# Side-chain requirements of a minibinder against a DUF1642 protein

The target is the DUF1642 domain-containing protein of *Aneurinibacillus aneurinilyticus*.

Target sequence: MSEKVVIPREVAEAIEYLRGNGIYNKYILANSLESYGDTRCNIRQTVFKFAEKDFLTLANAVLNGYTVEQTPEDKVREYFERLRKEAQPSCGNCVEDRVRASVACQAVEFTLNTLGIKIEGVNA

Starting minibinder sequence: SPHSPEQRELLERLLDALVQLSVEQIERFKSVLKERVAGMSPEERRAVVVAAIEALEADVRATGAEDAD

Structure prediction before any mutation:
């Protein structure tokens, strides 16, 4: 399998926190099977809860790398930024494609404003 | 501030529909919102948005993305 597994952002942050504290991959995985080692530290509990659901995905992520699952807000921001770029004359798109991109950006912005949702990089 | 699970679901549904739709379908969505939202309370606006998103999803299912690609 050539592409990396996808894991939640909080799991990725927990893995990197443990690595930053000098914990080797094999201990990240071995300790992920213990439910009671550190109730005051959400880091190990986060990894344990994910391992309980899908240990093979955790192991793959730790050993082979991972990508972070995007939140809906992240997806909206990325979509909006791509379309805003596509709407600019400098990107080389034809007028019809630039209009479509602009219309899609407006739809996103209007929907967010109507719902009272604020997303940094879009309508915040 | 973090969004509610309901708001996050609506955002995902909106994006899933928008990437599959033509300019004309997106313009129609915008027009419905603009016409319906004016003068409404926030609660009524949310209901209109939900209904509009449901209509977009129905368009995706009925026309089939097969004609787009």
């Amino acid at each position: 399998m050539s592409e990396k597994v996808v894991i939640p952002r909080e799991v990725a942050e927990a893995i990197e926190y443990l690595r930053g504290n000098g914990i080797y991959n094999k201990y990240i995985l071995a300790n992920s099977l213990e439910s009671y080692g550190d109730t005051r530290c959400n880091i190990r509990q986060t990894v344990f809860k994910f391992a309980e659901k899908d240990f093979l995905t955790l192991a793959n992520a730790v050993l082979n790398g991972y990508t972070v699952e995007q939140t809906p807000e992240d997806k909206v921001r990325e979509y909006f930024e791509r379309l805003r770029k596509e709407a600019q004359p400098s990107c080389g798109n034809c007028v019809e494609d630039r209009v479509r991109a602009s219309v899609a950006c407006q739809a996103v912005e209007f929907t967010l404003n109507t719902l009272g949702i604020k997303i940094e990089g879009v309508n915040a | 501030s973090p969004h509610s699970p309901e708001q996050r679901e609506l955002l995902e549904r909106l994006l899933d529909a928008l990437v599959q739709l033509s300019v004309e379908q997106i313009e129609r969505f915008k027009s419905v919102l603009k016409e319906r939202v004016a003068g409404m309370s926030p609660e009524e606006r949310r209901a209109v948005v939900v209904a509009a998103i449901e209509a977009l999803e129905a368009d995706v299912r009925a026309t089939g993305a097969e004609d787009a690609d």

None of these binders has been made or assayed, so every structure and binding effect described here is a prediction.

## Helix 1 and the surface around target Y79

The first candidate carries L14K and V19T in binder helix 1, and it ranks far worse than the starting design, which remains the parent sequence. In the parent, L14 rests against target T111 and V19 against the ring of target Y79. The candidate has no reliable modelled pose. Placing a charge where leucine met the target is a plausible cost, but it cannot be separated from the added polarity at position 19.

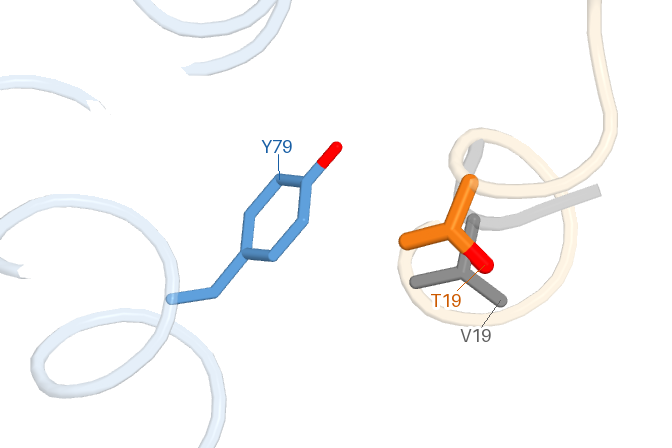
V19T beside target Y79, with the candidate laid onto the parent's pose, the old side chain in gray, the new one in orange and the target in blue. These views use one predicted model apiece and draw its polar contacts as dashes; the text follows the consensus of the predictions, so the two can differ.

Pairing L15F with L18E also underperforms severely in silico. Both parent leucines meet target Y79, and L15 also reaches target K75 and V76. Phenylalanine may be too bulky for that space, and glutamate may be costly to shield from water, although the model cannot place this candidate well enough to show either effect.

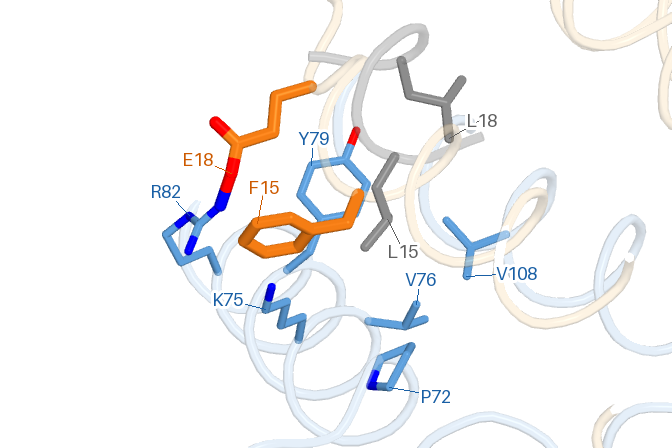
L15F and L18E among target P72, K75, V76, Y79, R82 and V108.

## The helical face opposite target V103 to I117

With L18V in helix 1 and V49M in helix 3, the binder is less likely to bind, by the model. The parent sets L18 against target Y79 and V49 against target T114 and L115. Both mutations preserve hydrophobicity, which suggests that length or shape matters at one or both sites. The new contacts are uncertain.

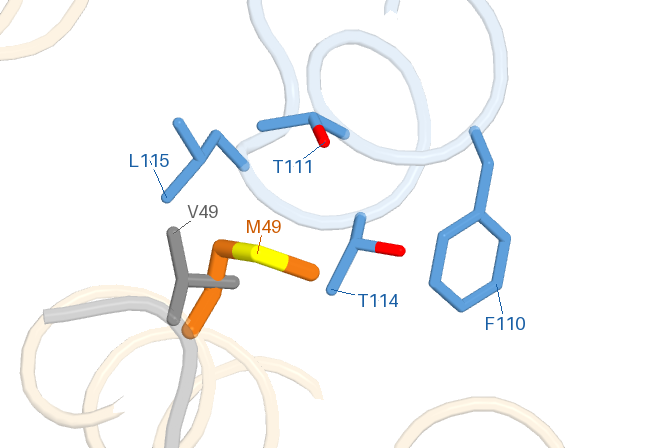
V49M with target F110, T111, T114 and L115.

The combination of I26K and R46K is predicted to be damaging. I26, in helix 2, lies on the small nonpolar target residues V103 and A104, while R46, in helix 3, touches target L115. Since R46K keeps its charge, a lysine facing the nonpolar patch is the likelier cause, but there is no dependable pose to support this inference.

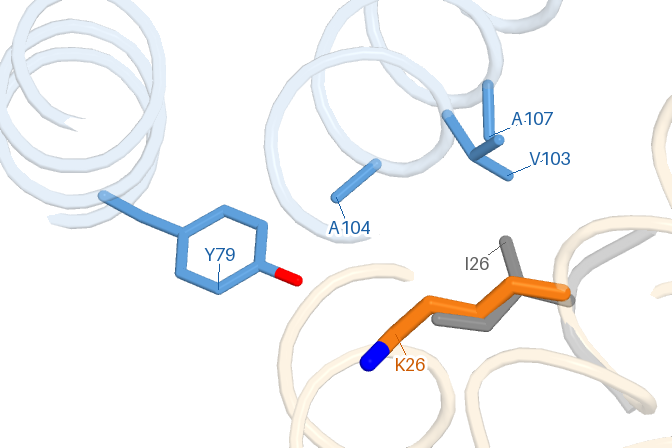
I26K with target Y79, V103, A104 and A107.

A candidate bearing L11T and E27D ranks far below the parent sequence. Binder L11 normally spans target V76 and I117, and E27 leans on target V103. Each replacement is shorter, and threonine also brings a hydroxyl into hydrophobic surroundings. Lost nonpolar contact is a reasonable explanation, though the binding geometry is unresolved.

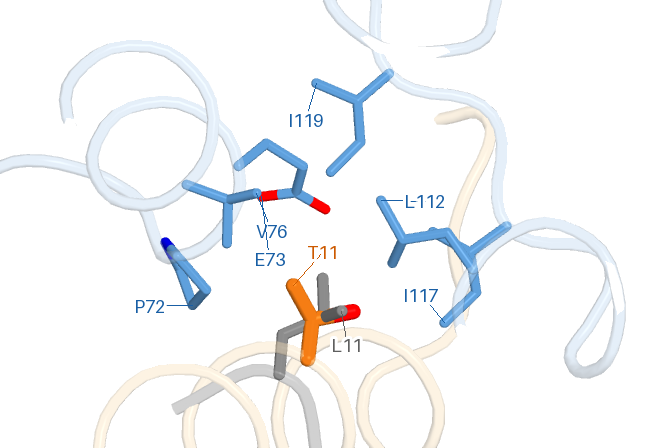
L11T among target P72, E73, V76, L112, I117 and I119.

Together, L10I and F29M are predicted to be highly damaging, so the starting design is still the parent. There, L10 in helix 1 contacts target L115, and F29 in helix 2 covers target A107. A broad, rigid ring may cover an alanine better than flexible methionine does, and isoleucine is less suited to a helix than leucine. Without a trustworthy pose, either could be responsible.

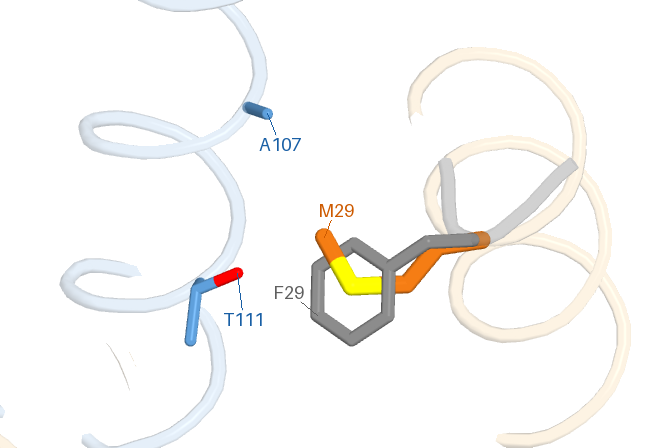
F29M beside target A107 and T111.

## Helices 1 and 2 near target R100 and Q106

The candidate with V19E and A23 in place of valine (V23A) outperforms the parent in silico, and both mutations are carried forward. Binder E19 keeps the contact that valine made with target Y79, while adding a salt bridge to target R82 and a backbone hydrogen bond to target R100. A23 still touches R100. Elsewhere, binder R8 loses its salt bridge to target E73, and binder L11 parts from target I117. Glutamate plausibly suits this site because its methylenes can lie on the ring while its carboxylate reaches arginine, but its contribution is not isolated from that of V23A.

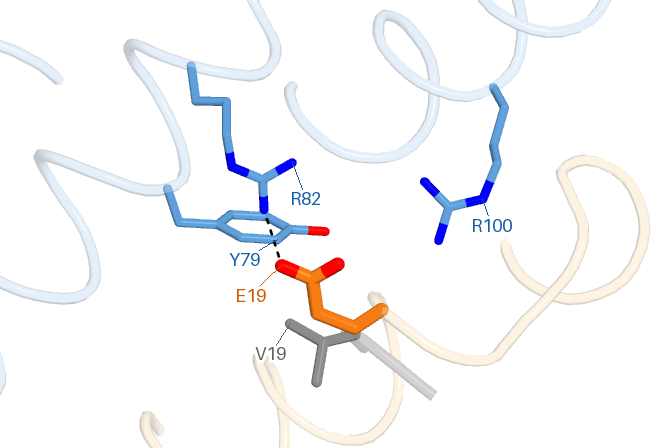
V19E with target Y79, R82 and R100.

Adding K30V and V32G in helix 2 makes binding more likely, by the model, and this candidate becomes the parent sequence. V30 gives up the lysine's hydrogen bond to target Q106 but stays against Q106 and A107, so that bond appears dispensable. Position 32 has no persistent target contact before or after. Binder L11 regains target I117, and binder V37 now reaches target F110. Closer nonpolar seating may explain the gain, which belongs to the pair of mutations.

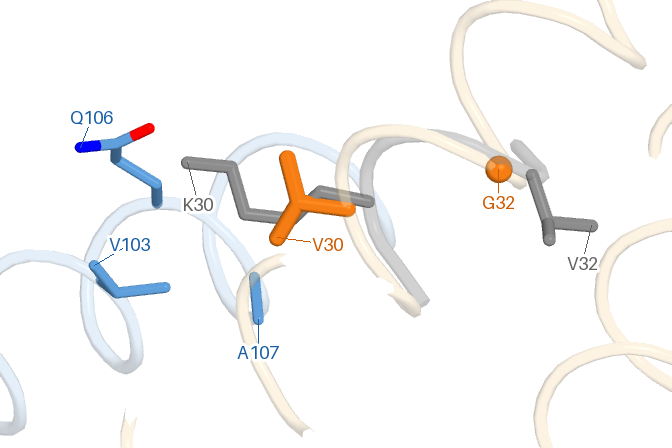
K30V and V32G with target V103, Q106 and A107.

Introducing A23W with F29M gives a far worse ranking, and neither is kept. Tryptophan extends the alanine's contact with target R100 to target V99, whereas methionine only grazes target A107, which phenylalanine covered. Binder I26 loses target A104 and binder L11 loses target L112, despite new contacts near the binder's N-terminus. F29M has now appeared in two much poorer candidates, which casts suspicion on it, although the large indole could also displace helix 2.

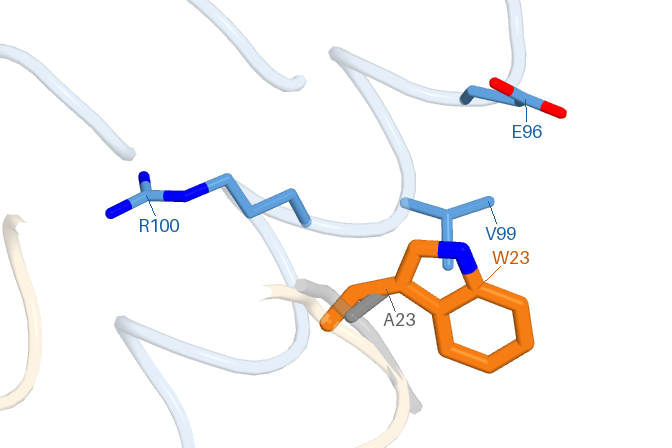
A23W with target E96, V99 and R100.

## The middle of helix 1 and positions off the interface

The single mutation L15V is predicted to be advantageous and joins the parent sequence. Valine retains the leucine's contacts with target K75, V76 and Y79. Around it, the salt bridge to target K75 passes from binder E12 to binder D16, binder R8 settles against target E73, and binder L11 leaves target L112. The benefit can be assigned to this mutation alone, perhaps because a smaller hydrophobic side chain lets helix 1 sit more comfortably.

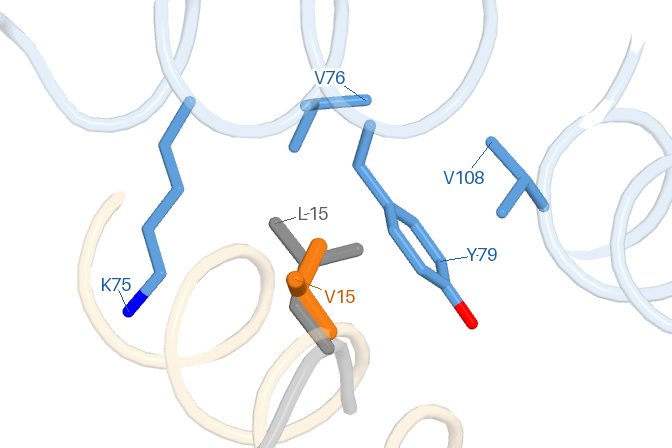
L15V among target K75, V76, Y79 and V108.

S31T and A52G, in helices 2 and 3, are predicted to be tolerated, with a ranking about level with the parent's, and are not adopted. Neither position engages the target steadily in either form, which fits the neutral result. Binder I26 gains a contact with target R100 to no evident benefit.

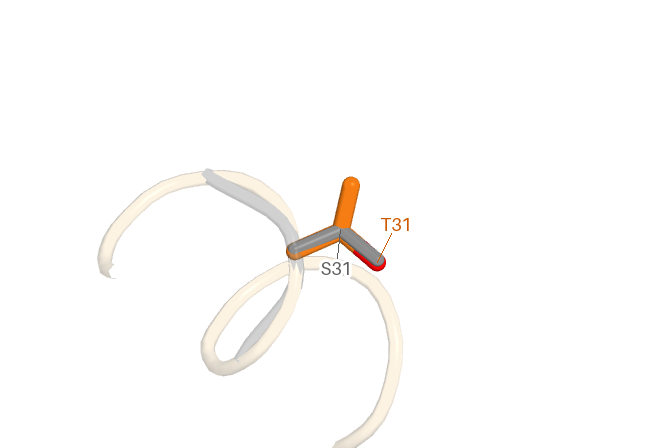
S31T, with no target residue near enough to be drawn.

On its own, L18H underperforms by a wide margin in silico and is discarded. Histidine keeps the leucine's contacts with target Y79 and A107 and its backbone hydrogen bond to target R100, so the local partners do not explain the loss. Other contacts shift: some form, but binder V15 loses target K75, binder E19 its hydrogen bond to R100, and binder V37 target T114. A polar, flat imidazole probably fits poorly in a site that suits leucine.

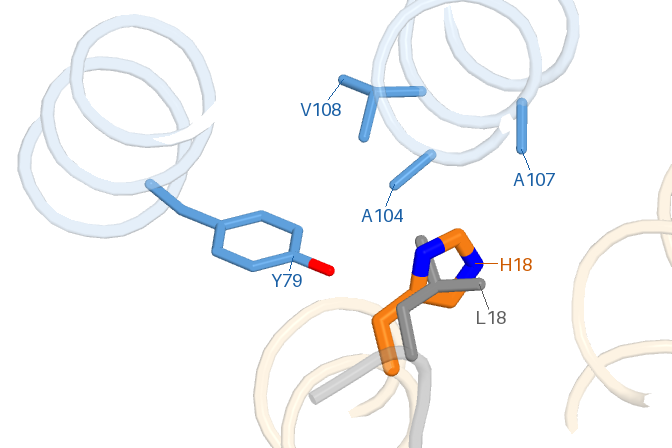
L18H among target Y79, A104, A107 and V108.

## The chain ends and the surface around target E73

The candidate combining P2N and L11A ranks worse than the parent. Position 2, in the N-terminal loop, makes no lasting target contact with either residue. L11 lies among target P72, V76 and I117, whereas alanine only brushes target V76 and L112. Binder H3 also loses its hydrogen bond to target E73, and new hydrogen bonds from binder H3 and Q7 to the target backbone do not make up the difference. An underfilled hydrophobic site is the likeliest explanation.

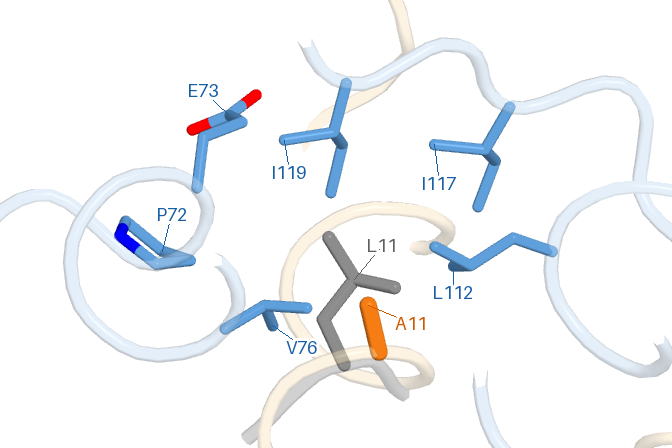
L11A among target P72, E73, V76, L112, I117 and I119.

With L11M and L14I, the binder is about as likely to bind as before, by the model, and the parent is retained. Methionine keeps the leucine's partners and extends to target E73 and I119, while I14 makes only a glancing contact with target T111, where L14 rested. A gain at one position may offset a loss at the other, or both may be nearly neutral.

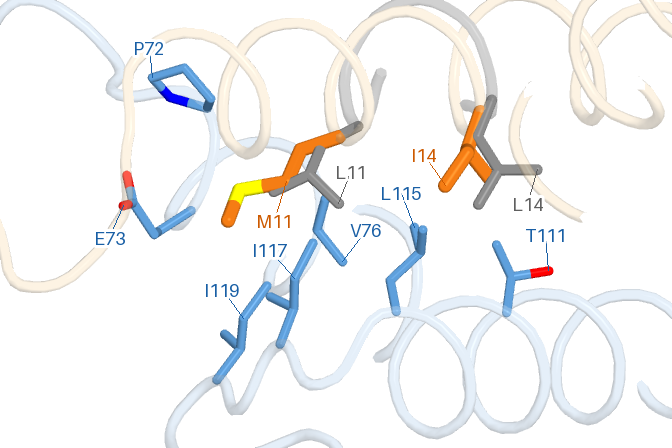
L11M and L14I with target P72, E73, V76, T111, L115, I117 and I119.

D69Q, at the binder's C-terminus, leaves the ranking essentially unchanged and is not taken up. Neither aspartate nor glutamine holds a contact with the target, so the charge on this loop side chain appears to matter little.

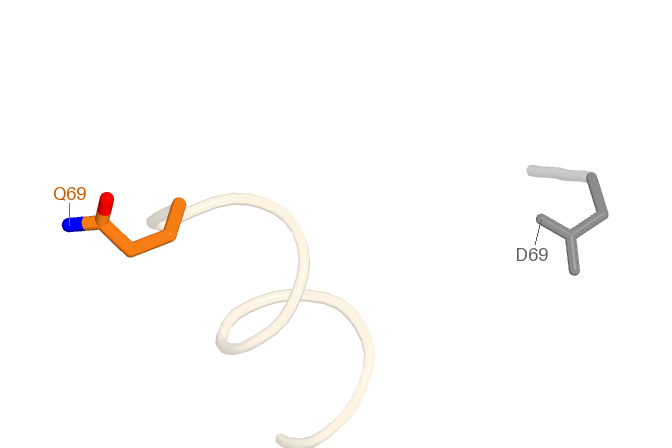
D69Q, with the parent laid onto the candidate's pose and no target residue near enough to be drawn.

The mutations R8W and I26A together are predicted to be severely damaging. Tryptophan stays against target P72 and E73 but cannot form the salt bridge that arginine makes with E73 in the current parent, and binder H3 loses its hold on E73 too. Alanine at position 26 touches target V103 but no longer reaches A104. Lost charge pairing and reduced hydrophobic coverage could each contribute.

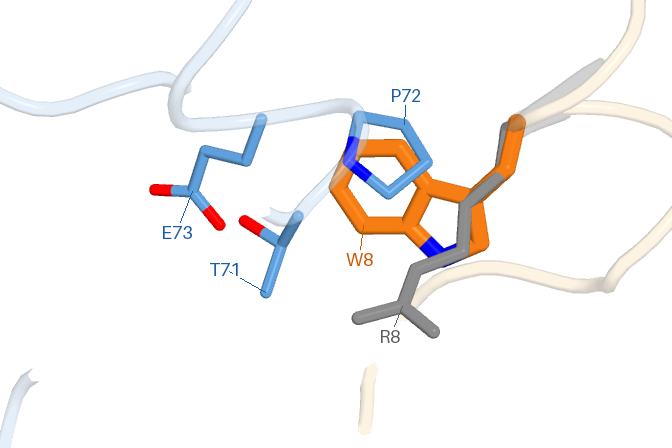
R8W beside target T71, P72 and E73.

## The interface as a whole

The best design carries L15V, V19E, V23A, K30V and V32G. It ranks far better than the starting design, and its interface is modelled with confidence.

Final sequence: SPHSPEQRELLERLVDALEQLSAEQIERFVSGLKERVAGMSPEERRAVVVAAIEALEADVRATGAEDAD

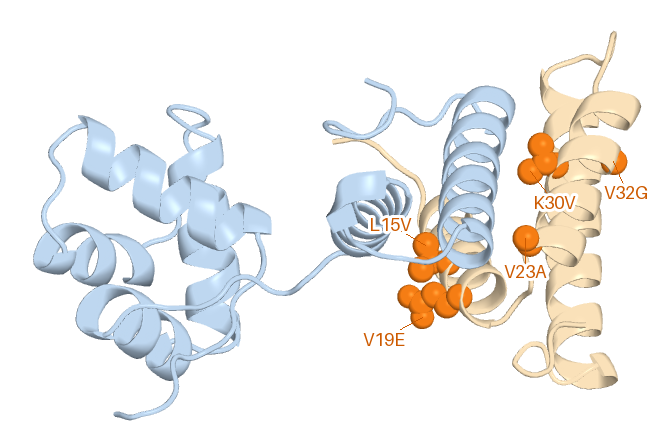
The final complex, with the target in pale blue, the binder in pale orange and the side chains that differ from the start as orange spheres.

The predictions favor a closely fitted hydrophobic centre. On binder helix 1, this means leucine at position 18 against target Y79 and A107, and a compact valine at 15 against target K75, V76 and Y79; these preferences rest on single mutations. Paired mutations suggest a long nonpolar side chain at 11, leucine or methionine, for target V76 and I117, and leucine at 14 for target T111. On helix 2, they point to isoleucine at 26 over target V103 and A104 and phenylalanine at 29 over target A107, with alanine at 23 and valine at 30 alongside. Binder L33, V37 and V49 continue the nonpolar face across target F110, T114 and L115, though their roles are not separately tested.

At the rim, the favored designs match the target's charges, with binder R8 opposite target E73, binder D16 opposite target K75 and binder E19 opposite target R82. The predictions disfavor candidates that put polar or charged side chains into the centre, shorten positions 11, 18 or 26, replace the ring at 29, or add bulky aromatics at 8, 15 or 23, although most of these changes are seen only in pairs. Candidates altered solely at positions away from the target show little change in predicted binding.